Researcher: What are the two sequences?

Modeller: The target is a 4Fe-4S binding protein, or possibly one domain of it: MGTWSTAKPVLKGKCTFCLFCWVFCPEGAISQDEANRKVTFNFEDCKGCGICVRECPTKAIEMVEVEGGR

The starting binder is an antibody Fv with a heavy chain (HC) and a light chain (LC): VH: QVQLVQSGAEVKKPGASVKVSCKVSGYIITDLIIHWVRQAPGKGLEWMGGFNAKTRLAIYAQKFQGRVTMTEDTSTDTAYMELSSLRSEDTAVYYCATTDLRSYSLFPMDPWGRGTLVTVSS VL: QSALTQPPSASGSPGQSVTISCTGTSSDIGGNDYVSWYQQHPGKAPKLMIYEVSKRASGVPDRFSGSKSGNTASLTVSGLQAEDEADYYCSSLDDDIASIVFGTGTKVTVL

Folding the sequences together gives this model.
Amino acid sequence: MGTWSTAKPVLKGKCTFCLFCWVFCPEGAISQDEANRKVTFNFEDCKGCGICVRECPTKAIEMVEVEGGR
Amino acid sequence: QVQLVQSGAEVKKPGASVKVSCKVSGYIITDLIIHWVRQAPGKGLEWMGGFNAKTRLAIYAQKFQGRVTMTEDTSTDTAYMELSSLRSEDTAVYYCATTDLRSYSLFPMDPWGRGTLVTVSS
Amino acid sequence: QSALTQPPSASGSPGQSVTISCTGTSSDIGGNDYVSWYQQHPGKAPKLMIYEVSKRASGVPDRFSGSKSGNTASLTVSGLQAEDEADYYCSSLDDDIASIVFGTGTKVTVL
């Protein structure tokens, strides 16, 4: 299957703080940054499934390859 | 086939709480988002929130924040929605509806339970 | 919470087409493609018909089609049949209020 540990999500666009990615994440790897009204990603918990990228209504999240591989 | 069986109708006084259950069969509840949607008599549908049964995280519609709690019991494959401080305008049919986390899209709701009528009257 | 605006009713004769509009804003219909349509017969739960603007749910006949332009989504029921008489609700993600919003509903009558 895929290389879950080699591609990780990052914010590249405007996050509207709708939190659907946070609630949908099956690994609980997304956190709320309430002060800045955006989400953050825990790369150690994230398995790279891409759900948050697919379901972001503003397309603010992109998958990027993490340097060093696994 | 996911099937959703909801608890029976309830009559409550203003100020009370109600807890509606939604038993999931034919599927593992931890692979689902459980949505709760209500419909007042003669009115349209109103989303109350969604609950991730795997992580136990919930997102609540702003209107219900502070009054609604969504939970589950994995041992019985049952989701719950509790609405507190009931008012007469909370009289509605309350539906559970699901989204499969492994599905092609995570916002459409399919299937739905048959609904639970909650009547709030003095 | 704002509801998406739908006409209260629409009607057609068997075999004709009916189109239902669903008007929102740039934060919902106009801002994303997470638009769904639900059919609800009296006394029954809603049933998903269309998702992601134009995709048919499993088992939904191809006479149901969806589209959107700007802030307005549309459901078209062609080849109208008696069983299509029901209430129809649109829904959309609203990224400004972090919510799923439904339309006001349209009762379709088959004449």
């Amino acid at each position: 299957m895929g290389t879950w540990s080699t591609a990780k999500p990052v914010l590249k666009g405007k996050c509207t703080f709708c939190l659907f990615c946070w609630v949908f994440c099956p690994e609980g790897a997304i956190s709320q940054d309430e002060a800045n009204r955006k989400v953050t990603f825990n790369f150690e918990d994230c398995k790279g499934c891409g759900i948050c990228v697919r379901e972001c209504p503003t397309k603010a999240i992109e998958m990027v390859e993490v340097e060093g591989g696994r | 086939q996911v099937q959703l069986v909801q608890s029976g109708a309830e009559v409550k006084k203003p100020g009370a709480s109600v807890k509606v259950s939604c038993k999931v069969s034919g599927y593992i509840i931890t692979d689902l988002i459980i949505h709760w949607v209500r419909q007042a008599p003669g009115k349209g549908l109103e989303w109350m929130g969604g609950f991730n049964a795997k992580t136990r995280l919930a997102i609540y519609a702003q209107k219900f924040q502070g009054r609604v709690t969504m939970t589950e019991d994995t041992s019985t494959d049952t989701a719950y929605m509790e609405l507190s401080s009931l008012r007469s305008e909370d009289t509605a049919v309350y539906y559970c509806a699901t989204t499969d986390l492994r599905s092609y899209s995570l916002f459409p709701m399919d299937p739905w339970g048959r609904g639970t009528l909650v009547t709030v009257s003095s | 919470q704002s509801a998406l605006t739908q006409p209260p009713s629409a009607s057609g004769s068997p075999g004709q087409s009916v189109t239902i509009s669903c008007t929102g804003t740039s934060s919902d219909i106009g801002g994303n493609d997470y638009v769904s349509w639900y059919q609800q017969h009296p006394g029954k739960a809603p049933k998903l018909m269309i998702y992601e603007v134009s995709k048919r749910a499993s088992g939904v006949p191809d006479r149901f089609s969806g589209s959107k332009s700007g802030n307005t989504a549309s459901l078209t029921v062609s080849g109208l049949q008696a069983e299509d008489e029901a209430d129809y609700y649109c829904s959309s993600l609203d990224d400004d209020i972090a919510s799923i919003v439904f339309g006001t509903g349209t009762k379709v009558t088959v004449l």

Researcher: Where does it sit?

Modeller: It covers the target's helical Phe20, Trp22, Val23, Phe24, Ile51, Arg54 and Glu55, along with loop residues including Pro26, Glu27 and Pro57. Numbering runs sequentially along each chain, without an antibody scheme. All structures and outcomes here are computed, not measured. Each variant is compared with the incumbent, the best design so far.

Researcher: If HC S103Q in CDR-H3 were built, would it be expected to bind better than the starting design?

Modeller: Probably not; it would fall short. HC Ser103 has no lasting contact with the target, and the longer glutamine leaves the complex without a reliable pose, so contacts cannot explain the decline.

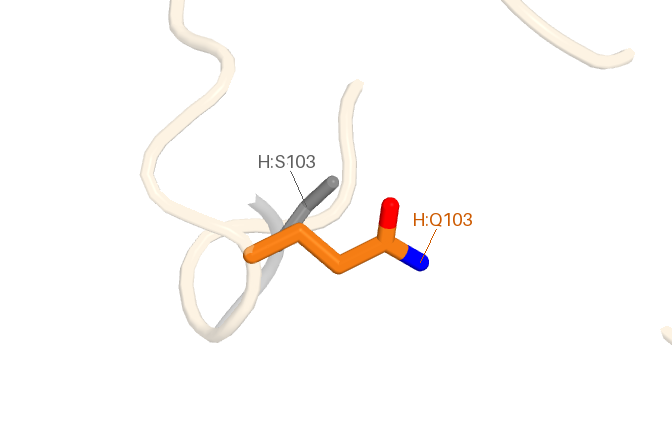
HC S103Q is laid onto the earlier design's pose, with the old side chain gray, the new one orange and no target residue (blue in these close-ups) near enough to draw. Only one of the repeated predictions is pictured each time, with dashes for its possible hydrogen bonds; the description keeps to bonds found in a majority of the models.

Researcher: Would HC Y104S, next door, be predicted to bind less well than the incumbent?

Modeller: No, better, and it becomes the incumbent. HC Tyr104 only grazes the target's Arg54. With serine there, the backbones of both HC Ser104 and HC Ser103 hydrogen-bond to that arginine. Removing the bulky ring may let the loop approach it.

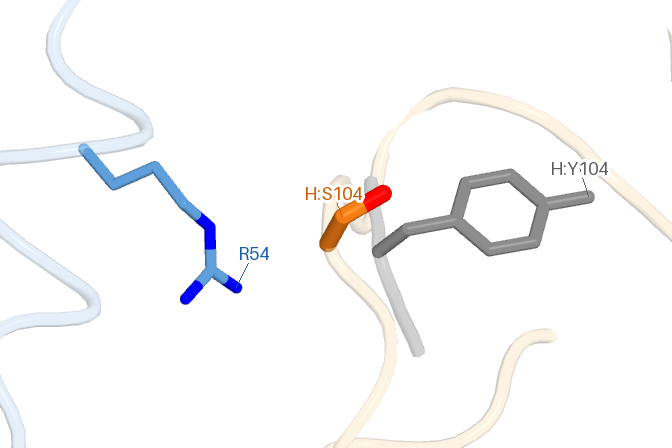
HC Y104S is shown with the target's Arg54.

Researcher: Is HC S105E, in the same loop, a stronger or weaker binder in the predictions?

Modeller: Weaker. HC Ser105 lightly touches the target's Arg54 and Glu55, while glutamate holds no consistent contact. An acid could in principle pair with the arginine, but no such salt bridge appears.

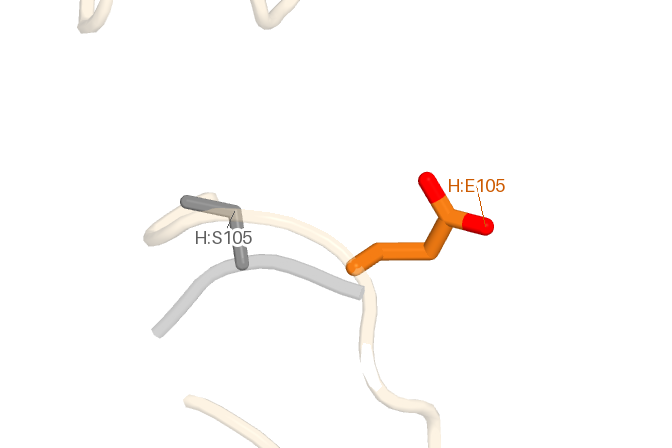
HC S105E is shown with the old binder laid onto the new pose and no target residue near enough to draw.

Researcher: Would HC F107L, also in CDR-H3, be expected to beat the incumbent?

Modeller: Probably not; it would fall far short. HC Phe107 rests against the target's Phe20, Phe24 and Glu55, and with leucine no dependable pose emerges. Leucine is hydrophobic too, but it lacks the flat ring that seems to suit those two phenylalanines.

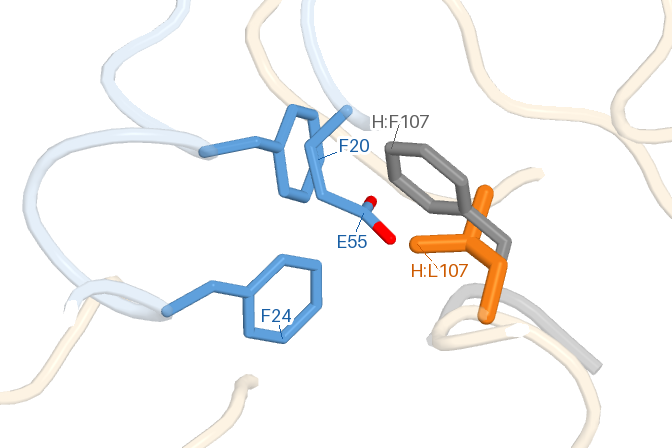
HC F107L is shown with the target's Phe20, Phe24 and Glu55.

Researcher: Would HC F107S be predicted to bind less well than the incumbent?

Modeller: Yes, less well. Serine still touches the target's Phe24 and hydrogen-bonds to Glu55, but gives up Phe20. HC Leu106 shifts from Phe24 and Glu55 to Arg54, and the backbone bond to Arg54 passes from HC Ser104 to HC Ser105. LC Tyr34 gains a bond to the Glu55 backbone. The new polar contacts apparently cannot repay the lost packing.

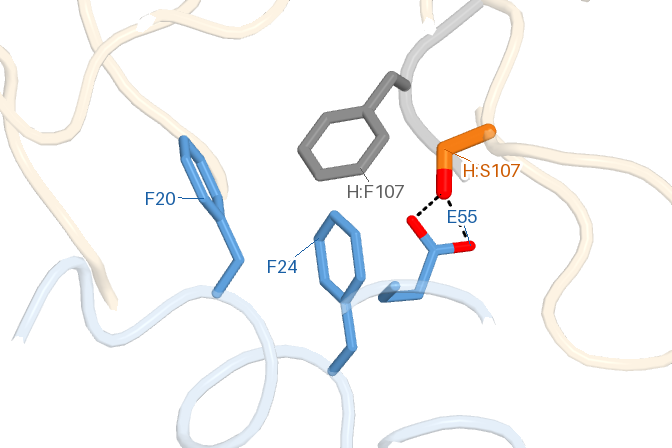
HC F107S is shown with the target's Phe20, Phe24 and Glu55.

Researcher: Is LC N32F, in CDR-L1, modelled as stronger or weaker?

Modeller: Weaker. Phenylalanine lies against the target's Pro57, which LC Asn32 only brushes in the incumbent. However, HC Trp47 loses the target's Phe20, LC Tyr34 loses Glu55, and LC Asp95 loses a backbone hydrogen bond to Thr16. Accommodating the large ring may nudge the rest of the interface out of place.

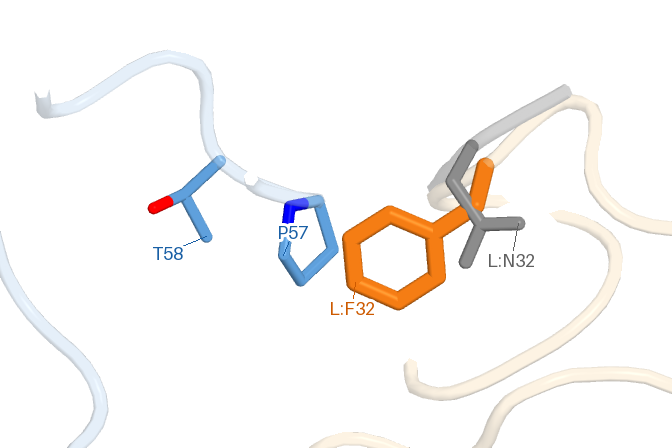
LC N32F is shown with the target's Pro57 and Thr58.

Researcher: If HC L106Q in CDR-H3 were made, would you expect it to outperform the incumbent?

Modeller: Probably not; it would do worse. HC Leu106 sits against the target's Phe24 and Glu55, whereas glutamine meets Ile51 and Glu55. HC Ser103 also loses its bond to Arg54, HC Trp47 leaves Phe20, and LC Tyr34 leaves Pro57. A polar amide seems a poorer partner for Phe24.

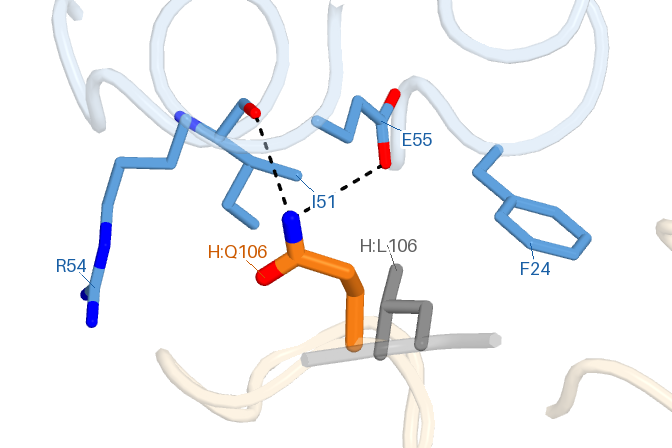
HC L106Q is shown with the target's Phe24, Ile51, Arg54 and Glu55.

Researcher: Would HC F107V be predicted to bind less well?

Modeller: Yes, much less well. As with leucine, no trustworthy pose forms. Short, branched valine probably cannot span the target's Phe20, Phe24 and Glu55 as phenylalanine does. Yet the smaller serine suffers less, perhaps thanks to its hydrogen bond, so size alone is not the explanation.

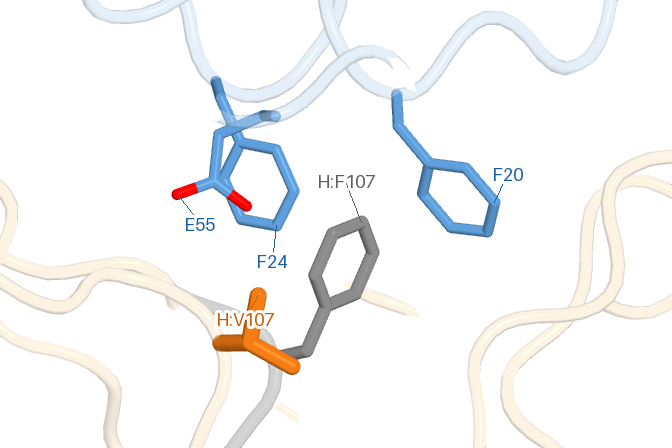
HC F107V is shown with the target's Phe20, Phe24 and Glu55.

Researcher: Is LC D95A, in CDR-L3, expected to be stronger or weaker?

Modeller: Stronger, so it joins HC Y104S in the incumbent. Aspartate and alanine both touch the target's Pro57 and hydrogen-bond through their backbone to Thr16, so the contacts do not account for the gain. Possibly an uncharged methyl group is easier to place beside proline than a carboxylate, which prefers water.

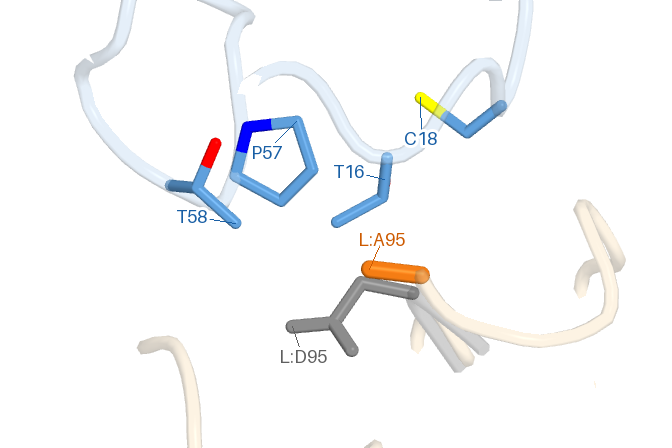
LC D95A is shown with the target's Thr16, Cys18, Pro57 and Thr58.

Researcher: Would LC Y34H, in CDR-L1, be predicted to beat that design?

Modeller: Most likely yes, by a wide margin, and it is carried forward. LC Tyr34 hydrogen-bonds to the backbone of the target's Arg54 and lies against Glu55 and Pro57. Histidine gives up Pro57 and bonds to the Glu55 backbone instead, while still resting on that residue. The shorter ring may allow a closer fit. The gain comes even though LC Glu52 now sits near the similarly charged Glu55.

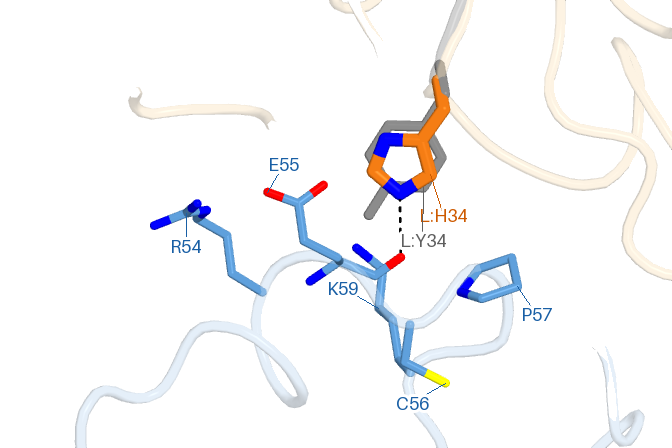
LC Y34H is shown with the target's Arg54, Glu55, Cys56, Pro57 and Lys59.

Researcher: Would HC F107W be expected to bind less well than the new incumbent?

Modeller: Yes, less well. Tryptophan keeps phenylalanine's contacts with the target's Phe20, Phe24 and Glu55, and adds a hydrogen bond to Glu55. Those contacts do not explain the drop, though the larger ring may fit the space less comfortably.

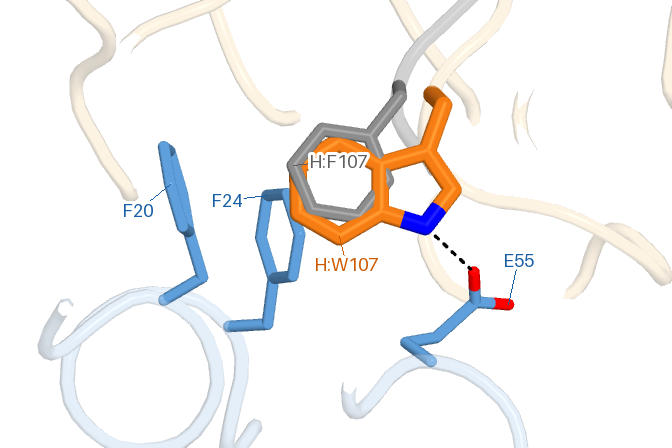
HC F107W is shown with the target's Phe20, Phe24 and Glu55.

Researcher: Is LC S99W, in CDR-L3, stronger or weaker in the model?

Modeller: Weaker. Both serine and tryptophan only skim the target's Phe20. The extra bulk brings no real packing, and the contacts leave the cause of the loss unclear.

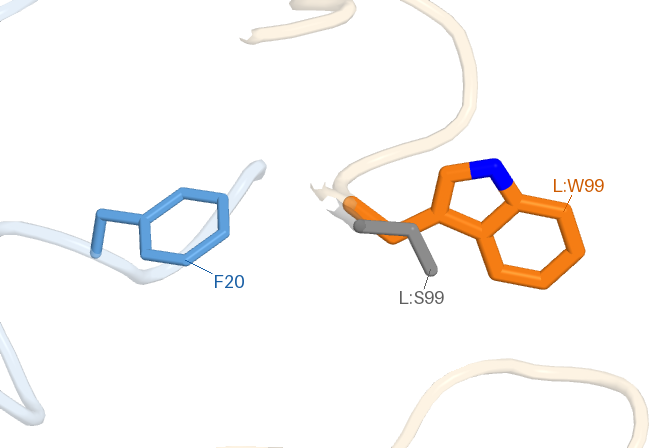
LC S99W is shown with the target's Phe20.

Researcher: If HC L106E were built, would it be expected to improve on the incumbent?

Modeller: Probably not; it would be far worse. In this incumbent, HC Leu106 nestles against the target's Phe24, Ile51 and Glu55, and its backbone hydrogen-bonds to Glu55. Glutamate only grazes Arg54 and Glu55. HC Ser103 loses its bond to Arg54, and LC Glu52 is no longer near Glu55. As with glutamine, losing a hydrophobic side chain probably hurts, and repulsion from Glu55 may add to the cost.

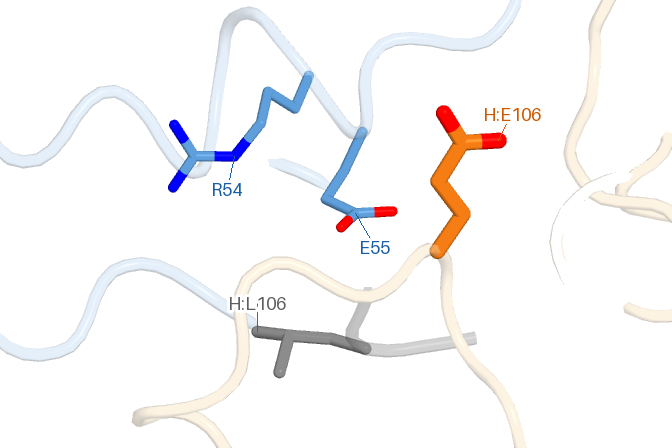
HC L106E is shown with the target's Arg54 and Glu55, the old binder laid onto the new pose.

Researcher: Would LC N32H be predicted to bind less well?

Modeller: No, about as well, so the incumbent stays. Asparagine now sits against the target's Pro57, and histidine does the same. This smaller, polar ring seems to be tolerated, unlike phenylalanine in the earlier design.

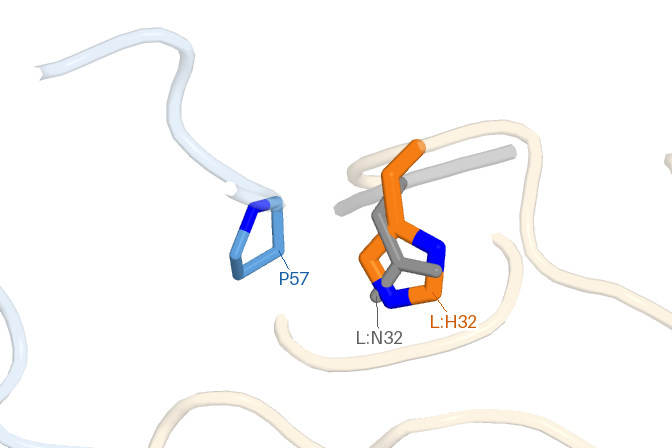
LC N32H is shown with the target's Pro57.

Researcher: Is HC D31N, in CDR-H1, computed to be stronger or weaker?

Modeller: Neither; it is about on par, and aspartate stays. Neither side chain keeps in contact with the target, which may be why removing the charge matters so little.

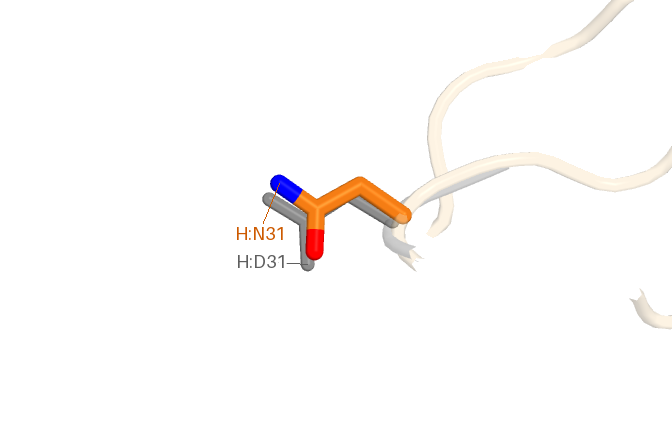
HC D31N is shown with no target residue near enough to draw.

Researcher: Would HC S105G be expected to beat the incumbent?

Modeller: Probably not; it would fall short. Like serine, glycine only brushes the target's Arg54 and Glu55, but its neighbours change. HC Ser104 loses its bond to Arg54, and HC Leu106 loses both Phe24 and its backbone bond to Glu55. New contacts from HC Leu101 to Phe24 and HC Leu106 to Arg54 apparently do not compensate. Since glutamate also does worse here, serine may help hold the loop's shape.

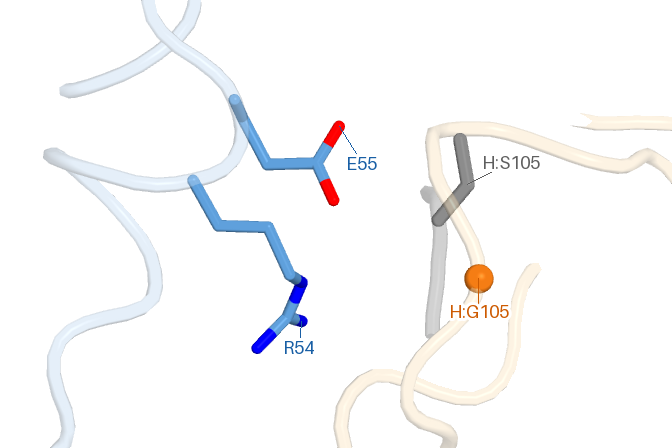
HC S105G is shown with the target's Arg54 and Glu55.

Researcher: Which design is best overall?

Modeller: The one carrying HC Y104S and LC Y34H/D95A, which has a confidently modelled interface and is predicted to bind far better than the start: VH: QVQLVQSGAEVKKPGASVKVSCKVSGYIITDLIIHWVRQAPGKGLEWMGGFNAKTRLAIYAQKFQGRVTMTEDTSTDTAYMELSSLRSEDTAVYYCATTDLRSSSLFPMDPWGRGTLVTVSS VL: QSALTQPPSASGSPGQSVTISCTGTSSDIGGNDHVSWYQQHPGKAPKLMIYEVSKRASGVPDRFSGSKSGNTASLTVSGLQAEDEADYYCSSLDADIASIVFGTGTKVTVL

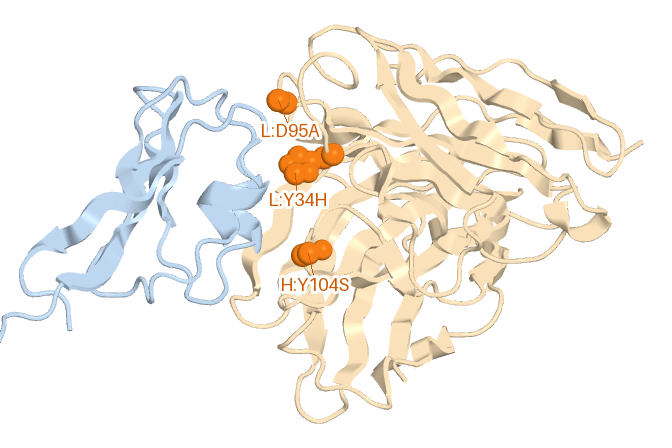
The whole final complex shows the target in pale blue, the binder in pale orange and the side chains that differ from the start as orange spheres.

Researcher: What does this target want from a binder?

Modeller: The predictions favor hydrophobic cover over its Phe20, Phe24 and Ile51. That means phenylalanine at HC 107, where smaller and larger replacements all do worse, and leucine over a polar or acidic side chain at HC 106.

Around the target's Arg54 and Glu55, they favor hydrogen bonds involving backbone atoms, with small serines at HC 103 to 105 and histidine at LC 34. Beside its Pro57, they prefer alanine to aspartate at LC 95 and accept asparagine or histidine at LC 32.

Other contacts in the model go untested by replacement. HC Ile33, Trp47, Leu57 and Ile59 and LC Leu93 and Ile100 add hydrophobic cover. HC Asn52 bonds to the backbone of the target's Val23 and Cys25, and HC Lys54 forms a salt bridge with its Glu27.

The predictions argue against glutamate at HC 105 or 106, glycine at HC 105, and large aromatics at LC 32 or 99. An added contact can still leave a design worse off, particularly when its neighbours lose theirs.